# Side-chain swaps in a nanobody against uracil-DNA glycosylase

This site on uracil-DNA glycosylase from Campylobacter concisus poses a problem of mixed chemistry. Its helices and loops set nonpolar side chains among charged groups and exposed backbone, so a binder must cover the greasy patches without stranding polar atoms away from water.

Target sequence: MQINLNDVKIEPSWKEVLKDEFLSENFARIKENFLKAKSAGVVYPPSGLIFNAFNLTPFHDVKVVILGQDPYHGANQAMGLSFSVPSGVRVPPSLVNIYKEIYADLGIKEPNSGDLTKWAKQGVLLLNSTLSVSAGAANSHASFGWQGFTDAVIRKISENLQNVVFMLWGNPAKAKAPLIDASKHLILEAAHPSPLARGAFFGCRHFSKANIYLAKHGKTPIEWDLNTKI

Starting nanobody: EVQLVESGGGLVQPGRSLTLSCAASGSITLSTFMGWYRQAPGKQRELVAAIYGGSTAYADSVKGRFTISRDNAKNSIYLQMNSLRPEDTALYYCARIGLGTEFEIYWGQGTQVTVSS

In silico complex, binder last:
Amino acid sequence: MQINLNDVKIEPSWKEVLKDEFLSENFARIKENFLKAKSAGVVYPPSGLIFNAFNLTPFHDVKVVILGQDPYHGANQAMGLSFSVPSGVRVPPSLVNIYKEIYADLGIKEPNSGDLTKWAKQGVLLLNSTLSVSAGAANSHASFGWQGFTDAVIRKISENLQNVVFMLWGNPAKAKAPLIDASKHLILEAAHPSPLARGAFFGCRHFSKANIYLAKHGKTPIEWDLNTKI
Amino acid sequence: EVQLVESGGGLVQPGRSLTLSCAASGSITLSTFMGWYRQAPGKQRELVAAIYGGSTAYADSVKGRFTISRDNAKNSIYLQMNSLRPEDTALYYCARIGLGTEFEIYWGQGTQVTVSS
């Protein structure tokens, strides 16, 4: 399958930075597998949201990377941003724990919404390692080649930007640390926020640590309070 | 408009201690990002210590000697400076660091610290 770069619908700075990856055999394989999955059933997130994280956070605006695994596989949940669900959707358990840690760390009241778009617009790349999933079938697209694509994303950030914060939660995310130049960036590791990790996530203070690092390096810190007007 | 008033500067001998205070006109909470900067003659202003939420950070040159703290009830932050050295001589500024896409730093007027024999 040949890939025409004009057919790749992604924010222009990412399109340029990831040009070789979009033209690669790996991306051709992803597209083939994705189209087959769509012909066989419902795929999440909707196709227009596959690259939502990139569209909301242009390459040179990236300040923080929060790495997730795969999209939510239930209806109306996945929106192309790791951990995020649209307004009006019940906040998932891992995001509830993220909000509890933000409260303990910063005193910010838990918001009523799971929509993290306001973080993304401030330079938080909410990146899943797998960008699609079949309805009802967790991790069903893990073999599509998405991790090779998102590894390339991490490498491009590490190589071409300075002083980015990477939040790596859980063992699969922590395994990505070798892709990141720790002399140029801050790597913050913790247990996964899932309740299944039995609360080991709590106390990590990643939200305060990230902002201190950003300010130290002359970058505008993130407003983590989702109820505050930007 | 946030107003910040520093106090506690002065002339001290090397090896001595000094406490700087900064009173803020508005409320200070865990989500208020505060810091101390300093500017030595002929040098650029540099971050010395920061406090935000449950975390603090220090410039390498002051680690182990300086401690930042916050008292929300008094709307104040402090900088405890121990084992002072001549290279710590500077104008010290309290700062409130803005968050989000329209970032501003609100500065106090500064308080002079001079460390010499």
């Amino acid at each position: 399958m040949q890939i025409n770069l004009n057919d790749v619908k992604i924010e222009p700075s990412w399109k340029e930075v990831l040009k070789d990856e979009f033209l690669s055999e790996n991306f051709a394989r992803i597209k083939e597998n994705f189209l087959k999955a769509k012909s066989a059933g419902v795929v999440y997130p909707p196709s227009g949201l596959i690259f939502n994280a990139f569209n909301l956070t242009p390459f040179h605006d990236v300040k923080v990377v929060i790495l997730g695994q795969d999209p939510y596989h239930g209806a109306n949940q996945a929106m192309g941003l790791s951990f995020s669900v649209p307004s009006g959707v019940r906040v998932p358990p891992s995001l509830v724990n993220i909000y509890k840690e933000i409260y303990a760390d910063l005193g910010i009241k838990e918001p009523n919404s799971g929509d993290l778009t306001k973080w993304a617009k401030q330079g938080v790349l909410l990146l899943n390692s797998t960008l699609s999933v079949s309805a009802g079938a967790a991790n069903s697209h893990a073999s599509f080649g998405w991790q090779g694509f998102t590894d390339a994303v991490i490498r491009k950030i590490s190589e071409n930007l300075q002083n980015v914060v990477f939040m790596l939660w859980g063992n699969p995310a922590k395994a990505k640390a070798p892709l990141i130049d720790a002399s140029k960036h801050l790597i913050l590791e913790a247990a996964h926020p899932s309740p299944l990790a039995r609360g080991a996530f709590f106390g990590c203070r990643h939200f305060s640590k990230a902002n201190i690092y950003l300010a130290k390096h002359g970058k505008t810190p993130i407003e983590w309070d989702l109820n505050t007007k930007i | 408009e946030v107003q910040l008033v520093e106090s506690g500067g002065g002339l001290v001998q090397p090896g001595r201690s000094l406490t700087l205070s900064c009173a803020a006109s508005g409320s200070i909470t865990l989500s208020t990002f505060m810091g101390w900067y300093r500017q030595a003659p002929g040098k650029q202003r540099e971050l010395v210590a920061a406090i935000y939420g449950g975390s603090t950070a220090y410039a390498d040159s002051v680690k182990g000697r300086f401690t930042i703290s916050r008292d929300n009830a008094k709307n104040s932050i402090y900088l405890q400076m121990n084992s002072l050295r001549p290279e710590d001589t500077a104008l010290y500024y309290c700062a409130r660091i803005g968050l989000g896409t329209e970032f501003e730093i609100y500065w106090g007027q500064g308080t002079q610290v001079t460390v010499s024999s």

All structures and outcomes here come from a model's predictions, not from measurement. Residues are numbered sequentially along each chain, without an antibody numbering scheme. Every swap is in the binder, and each design is compared with the baseline, the best design so far.

## G53F

Gly53 in CDR2 only grazes target Asp105, Leu106 and Ser208. With phenylalanine here, the design ranks far lower. The model cannot place the binder with confidence, so there are no new contacts to interpret. The loop may lack room for a ring, or may need glycine's flexible backbone.

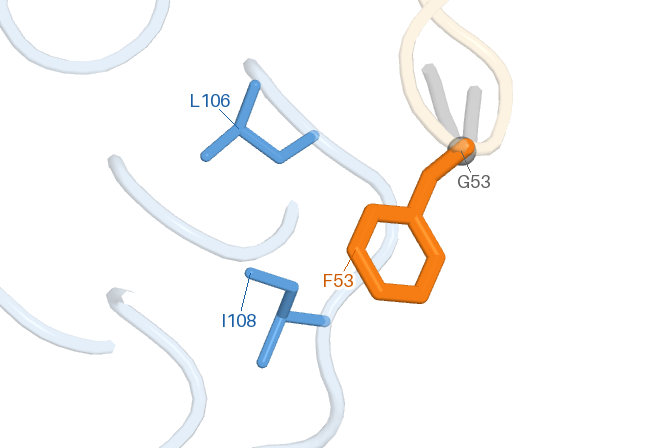
G53F near target Leu106 and Ile108, with the old binder laid onto the new pose, the old side chain in gray, the new in orange and target residues in blue. Each close-up shows one of several predicted models, with close polar atoms joined by dashes; only those that persist from model to model count as bonds in the text.

## Y52M

Tyr52 in CDR2 lies against target Leu106, Ser208, Asn211 and Ile212 and hydrogen-bonds to Asn211. Methionine leaves predicted binding about unchanged, and the baseline stays. It covers the same residues without the hydrogen bond. Binder Gly54 loses its bonds to target Asp105, while binder Ser31 and Phe103 gain packing. Nonpolar coverage may matter more here than the hydroxyl.

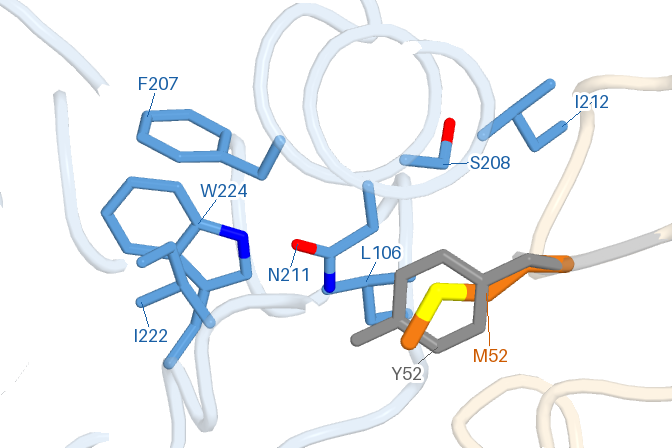
Y52M among target Leu106, Ser208, Asn211, Ile212 and Trp224.

## T101I

Thr101 in CDR3, which brushes target Gln122, becomes isoleucine. The predicted effect is neutral, and threonine stays. Isoleucine only skims target Thr220, probably burying too little surface to matter.

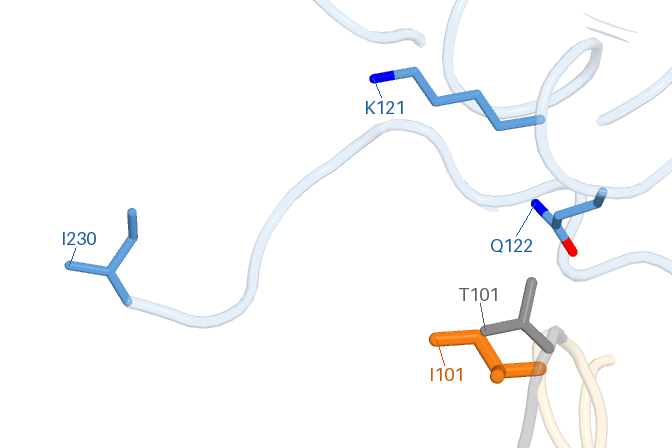
T101I with target Lys121, Gln122 and Ile230.

## G53T

Threonine replaces Gly53 at the margin of target Asp105, Leu106 and Ser208. Predicted affinity decreases sharply. The new residue packs against target Asp105 and Leu106 and hydrogen-bonds to the Asp105 backbone and Arg205. In CDR1, however, Leu30 and Ser31 lose their hold on target Leu106 and Ile108, including a backbone hydrogen bond. Accommodating a side chain here seems to cost the neighboring loop more than is gained.

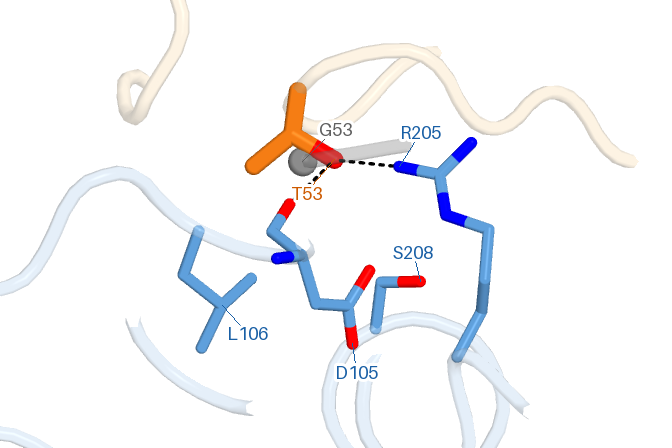
G53T beside target Asp105, Leu106, Arg205 and Ser208.

## L30V + S31I + I97W

In CDR1, Leu30 rests on target Leu106, while Ser31 pairs with that residue's backbone and touches target Ile108. Ile97 in CDR3 meets target Pro221. Changed to valine, isoleucine and tryptophan respectively, they give a design that is much less likely to bind, by the model.

Val30 hardly reaches target Leu106, Ile31 packs on target Leu106 and Ile108 without the backbone bond, and Trp97 contacts target Ala215 instead of Pro221. A loosened CDR1 is a plausible cause, but no single swap can be blamed.

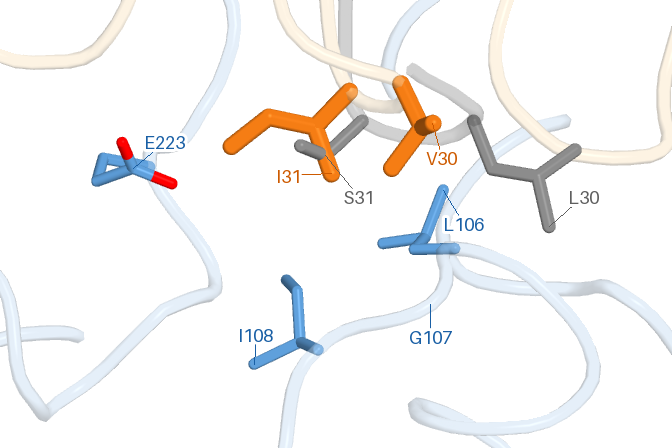
S31I and L30V with target Leu106, Gly107, Ile108 and Glu223.

## G54R

Gly54 in CDR2 hydrogen-bonds through its backbone to target Asp105 and Arg205. Swapping in arginine improves predicted binding, and this design becomes the baseline. Arg54 keeps those bonds, packs along both residues and adds a hydrogen bond to the backbone of target Ala104. The likely benefit is a long side chain that adds contact while preserving the existing backbone pairing.

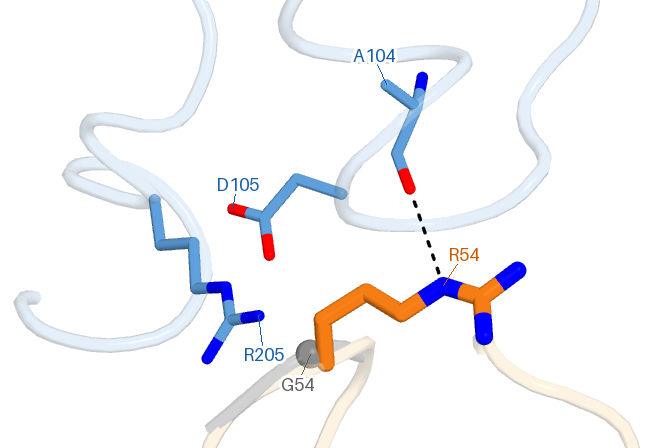
G54R with target Ala104, Asp105 and Arg205.

## L99S

Leu99 in CDR3 lies across target Pro221 and Glu223. The predicted effect of serine is strongly negative. Ser99 still touches both and gains a hydrogen bond to Glu223, but binder Ile97 and Thr101 lose contact with target Ala215 and Ile230, respectively. A polar bond that competes with water is probably a poor trade for leucine's nonpolar bulk.

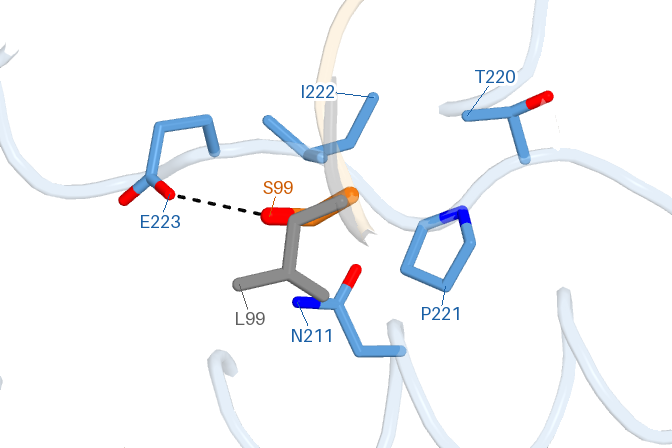
L99S near target Thr220, Pro221, Ile222 and Glu223.

## G53Y

Gly53, in faint contact with target Asp105, Leu106 and Ser208, becomes tyrosine. The design ranks far below the baseline, and no reliable binding orientation emerges. Phenylalanine, threonine and tyrosine all do badly, suggesting a need for glycine's small size or backbone freedom.

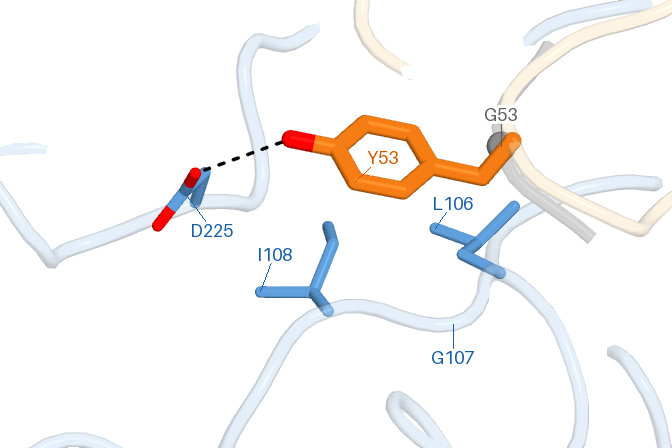
G53Y near target Leu106, Gly107, Ile108 and Asp225, with the old binder laid onto the new pose.

## E102N

Asparagine replaces Glu102, a CDR3 residue that just reaches target Thr220. Predicted affinity holds about level, and the swap is not kept. Asn102 is equally peripheral, so the charge seems dispensable. Binder Ile97 and Thr101 lose the same contacts as with L99S, which suggests that those losses alone do not explain that earlier drop.

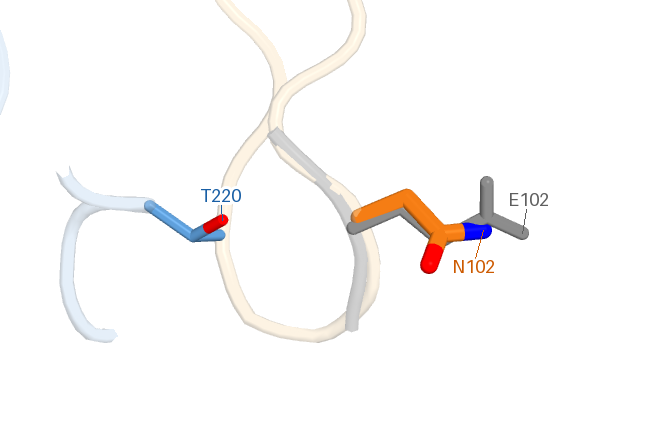
E102N beside target Thr220.

## L30Q + T56P + G98Y

Leu30 packs against target Leu106, Thr56 in CDR2 grazes target Ile212, and Gly98 in CDR3 skirts target Thr220 and Pro221. With glutamine, proline and tyrosine in their places, predicted binding is greatly reduced.

Gln30 touches target Leu106 and Gly107 and bonds to the Asp105 backbone. Pro56 has no consistent partner, and Tyr98 stays marginal. In CDR2, Tyr52 trades target Ile212 for Trp224, and Arg54 loses part of its grip on target Asp105. Polarity at position 30 or a proline-constrained loop could be responsible, but this design cannot separate the swaps.

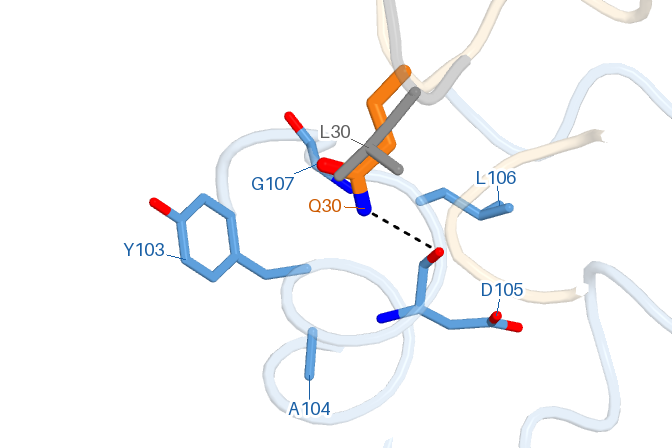
L30Q alongside the target stretch from Tyr103 to Gly107.

## F33L

Phe33 in CDR1 spans target Asn211, Ile212, Ala215 and Pro221. Predicted affinity increases with leucine, which is carried forward. Leu33 retains target Ala215 and Pro221, and binder Thr101 loses target Ile230. These reduced contacts do not explain the gain, though a smaller nonpolar group may fit more easily between the target's helix and loop.

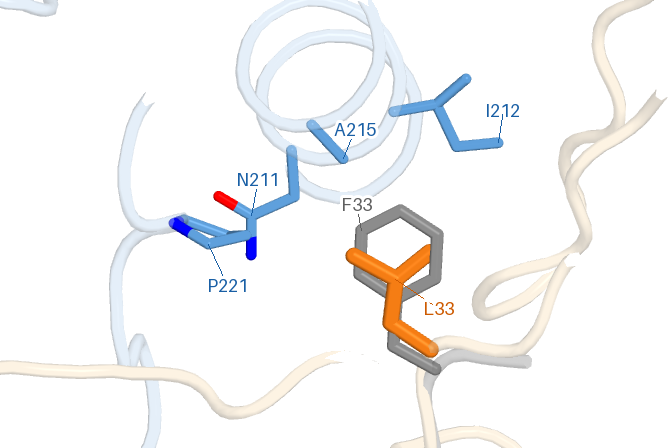
F33L facing target Asn211, Ile212, Ala215 and Pro221.

## G98R

Gly98, on the fringe of target Thr220 and Pro221, becomes arginine. The design ranks about level with the baseline and is set aside. Arg98 engages no more closely than glycine. Elsewhere, packing is both gained and lost, and binder Lys63 nears the like-charged target Lys216. The new side chain probably points mostly into solvent.

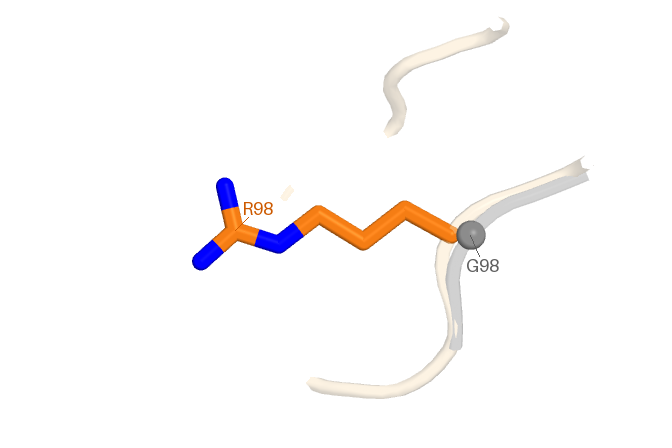
G98R, with no target residue close enough to be drawn.

## L30W

Tryptophan takes the place of Leu30, which sits on target Leu106. By the model, the result is far less likely to bind. Despite its size, Trp30 only brushes target Asp105, Leu106 and Gly107, and binder Phe103 loses target Gly218 and Lys219. This single swap suggests that leucine's shape matters, in keeping with the combined designs that carry valine or glutamine here.

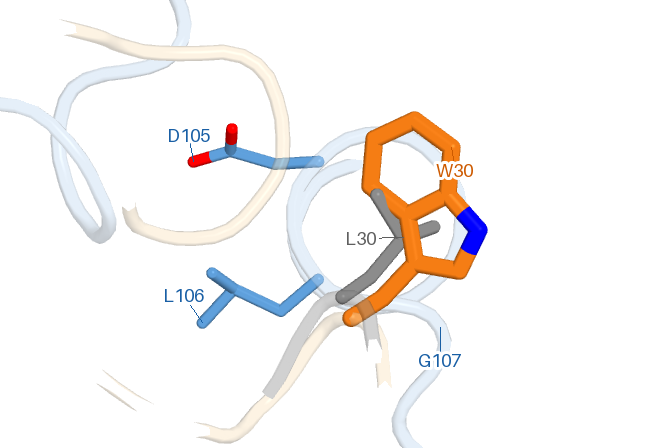
L30W near target Asp105, Leu106 and Gly107.

## S55Y

Ser55 in CDR2 sits against target Ser208 and hydrogen-bonds to it. Tyrosine has a large negative predicted effect. Its ring spreads over target Ser208, Lys209 and Ile212, but the hydrogen bond disappears, and binder Arg54 loses its packing on target Asp105 and Arg205. The extra bulk likely pushes CDR2 out of its close fit.

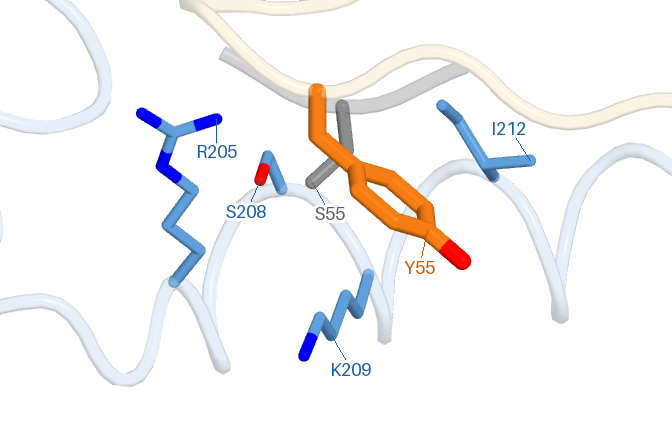
S55Y with target Arg205, Ser208, Lys209 and Ile212.

## T56H

Thr56, in light contact with target Ile212, becomes histidine. Predicted binding is essentially unchanged, so threonine remains. His56 is just as loosely engaged, while packing on target Ile212 passes from binder Ala50 to Ala57. Position 56 appears to contribute little directly.

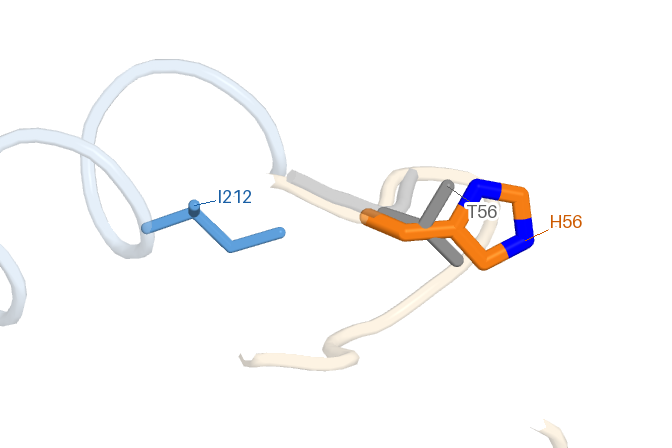
T56H beside target Ile212.

## G98R + E102K + F103Y

In CDR3, Gly98 grazes target Thr220 and Pro221, Glu102 skims Thr220, and Phe103 lies along the target loop from Gly218 to Pro221. With arginine, lysine and tyrosine respectively, the design ranks slightly higher, and all three swaps enter the baseline.

Arg98 and Lys102 remain peripheral. Binder Tyr103 gives up target Pro221 but forms a hydrogen bond from its backbone to Thr220, and binder Thr101 regains target Ile230. G98R alone is neutral, which hints at a role for the other swaps, but the small gain belongs to the combination.

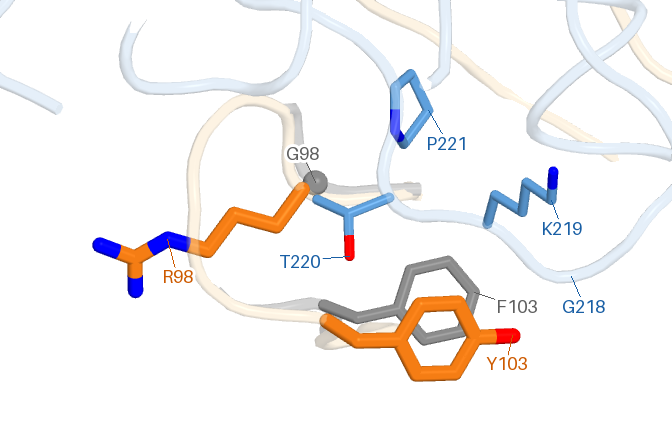
F103Y and G98R with target Gly218, Lys219, Thr220 and Pro221.

## A57G

Ala57 in CDR2 packs against target Ile212. Trimming it to glycine has a positive predicted effect and gives a new baseline. Gly57 scarcely meets Ile212, but Asp60 in the binder framework gains a salt bridge with target Lys216. Losing the methyl group may let this stretch settle where the charges can pair.

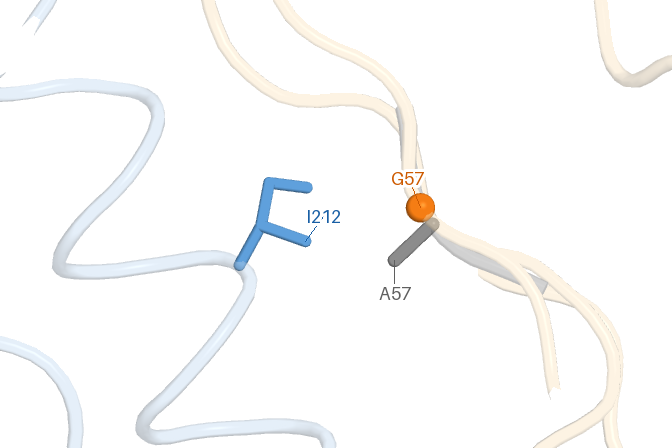
A57G beside target Ile212.

## G100S

Gly100 in CDR3 makes a backbone-to-backbone hydrogen bond with target Pro221. With serine, the design is about as likely to bind, by the model, and glycine stays. The bond survives, although binder Thr101 loses target Ile230. A small side chain is probably tolerated because this contact runs through the main chain.

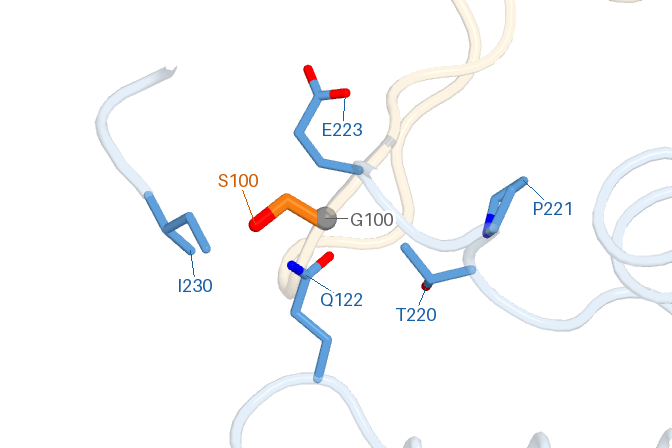
G100S near target Gln122, Thr220, Pro221, Glu223 and Ile230.

## F33L + G54R + A57G + G98R + E102K + F103Y

The best design carries these six swaps. It ranks far higher than the starting nanobody, and its interface is predicted with confidence.

Final sequence: EVQLVESGGGLVQPGRSLTLSCAASGSITLSTLMGWYRQAPGKQRELVAAIYGRSTGYADSVKGRFTISRDNAKNSIYLQMNSLRPEDTALYYCARIRLGTKYEIYWGQGTQVTVSS

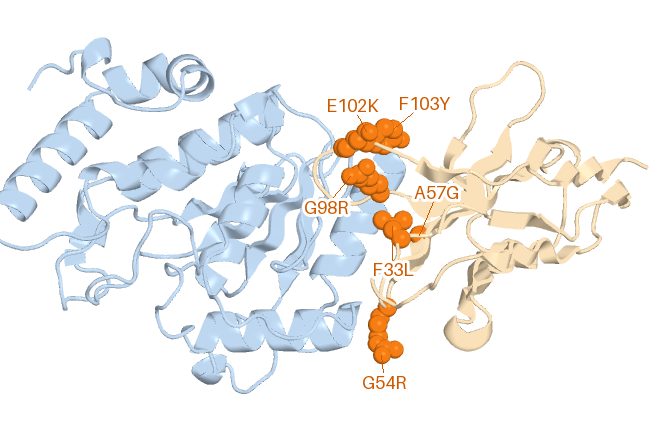
The whole final complex, with the target in pale blue, the binder in pale orange and side chains that differ from the start as orange spheres.

## What this target wants from a binder

The predictions favor moderately sized nonpolar side chains over the target's greasy patches: binder Leu30 on target Leu106, Leu33 on target Ala215 and Pro221, and Ile97 and Leu99 around that same proline. Binder position 52 bridges target Leu106 and the helix bearing Asn211 and Ile212, with tyrosine or methionine serving about equally. An aromatic residue at binder position 103 covers the target loop around Thr220.

Backbone hydrogen bonds from binder positions 31, 54 and 100 run to target Leu106, Asp105 and Pro221, respectively. In CDR2, the model prefers glycine at 53 and 57, arginine at 54, and a small hydrogen-bonding serine at 55, with framework Asp60 in reach of target Lys216. Binder positions 56, 98, 100, 101 and 102 tolerate the single swaps tried.

The predictions argue against replacing Gly53, putting large rings at 30 or 55, or exchanging Leu99 for a small polar residue. Several low-ranking designs gain a hydrogen bond, so a new contact should be weighed against the packing and backbone pairing it displaces.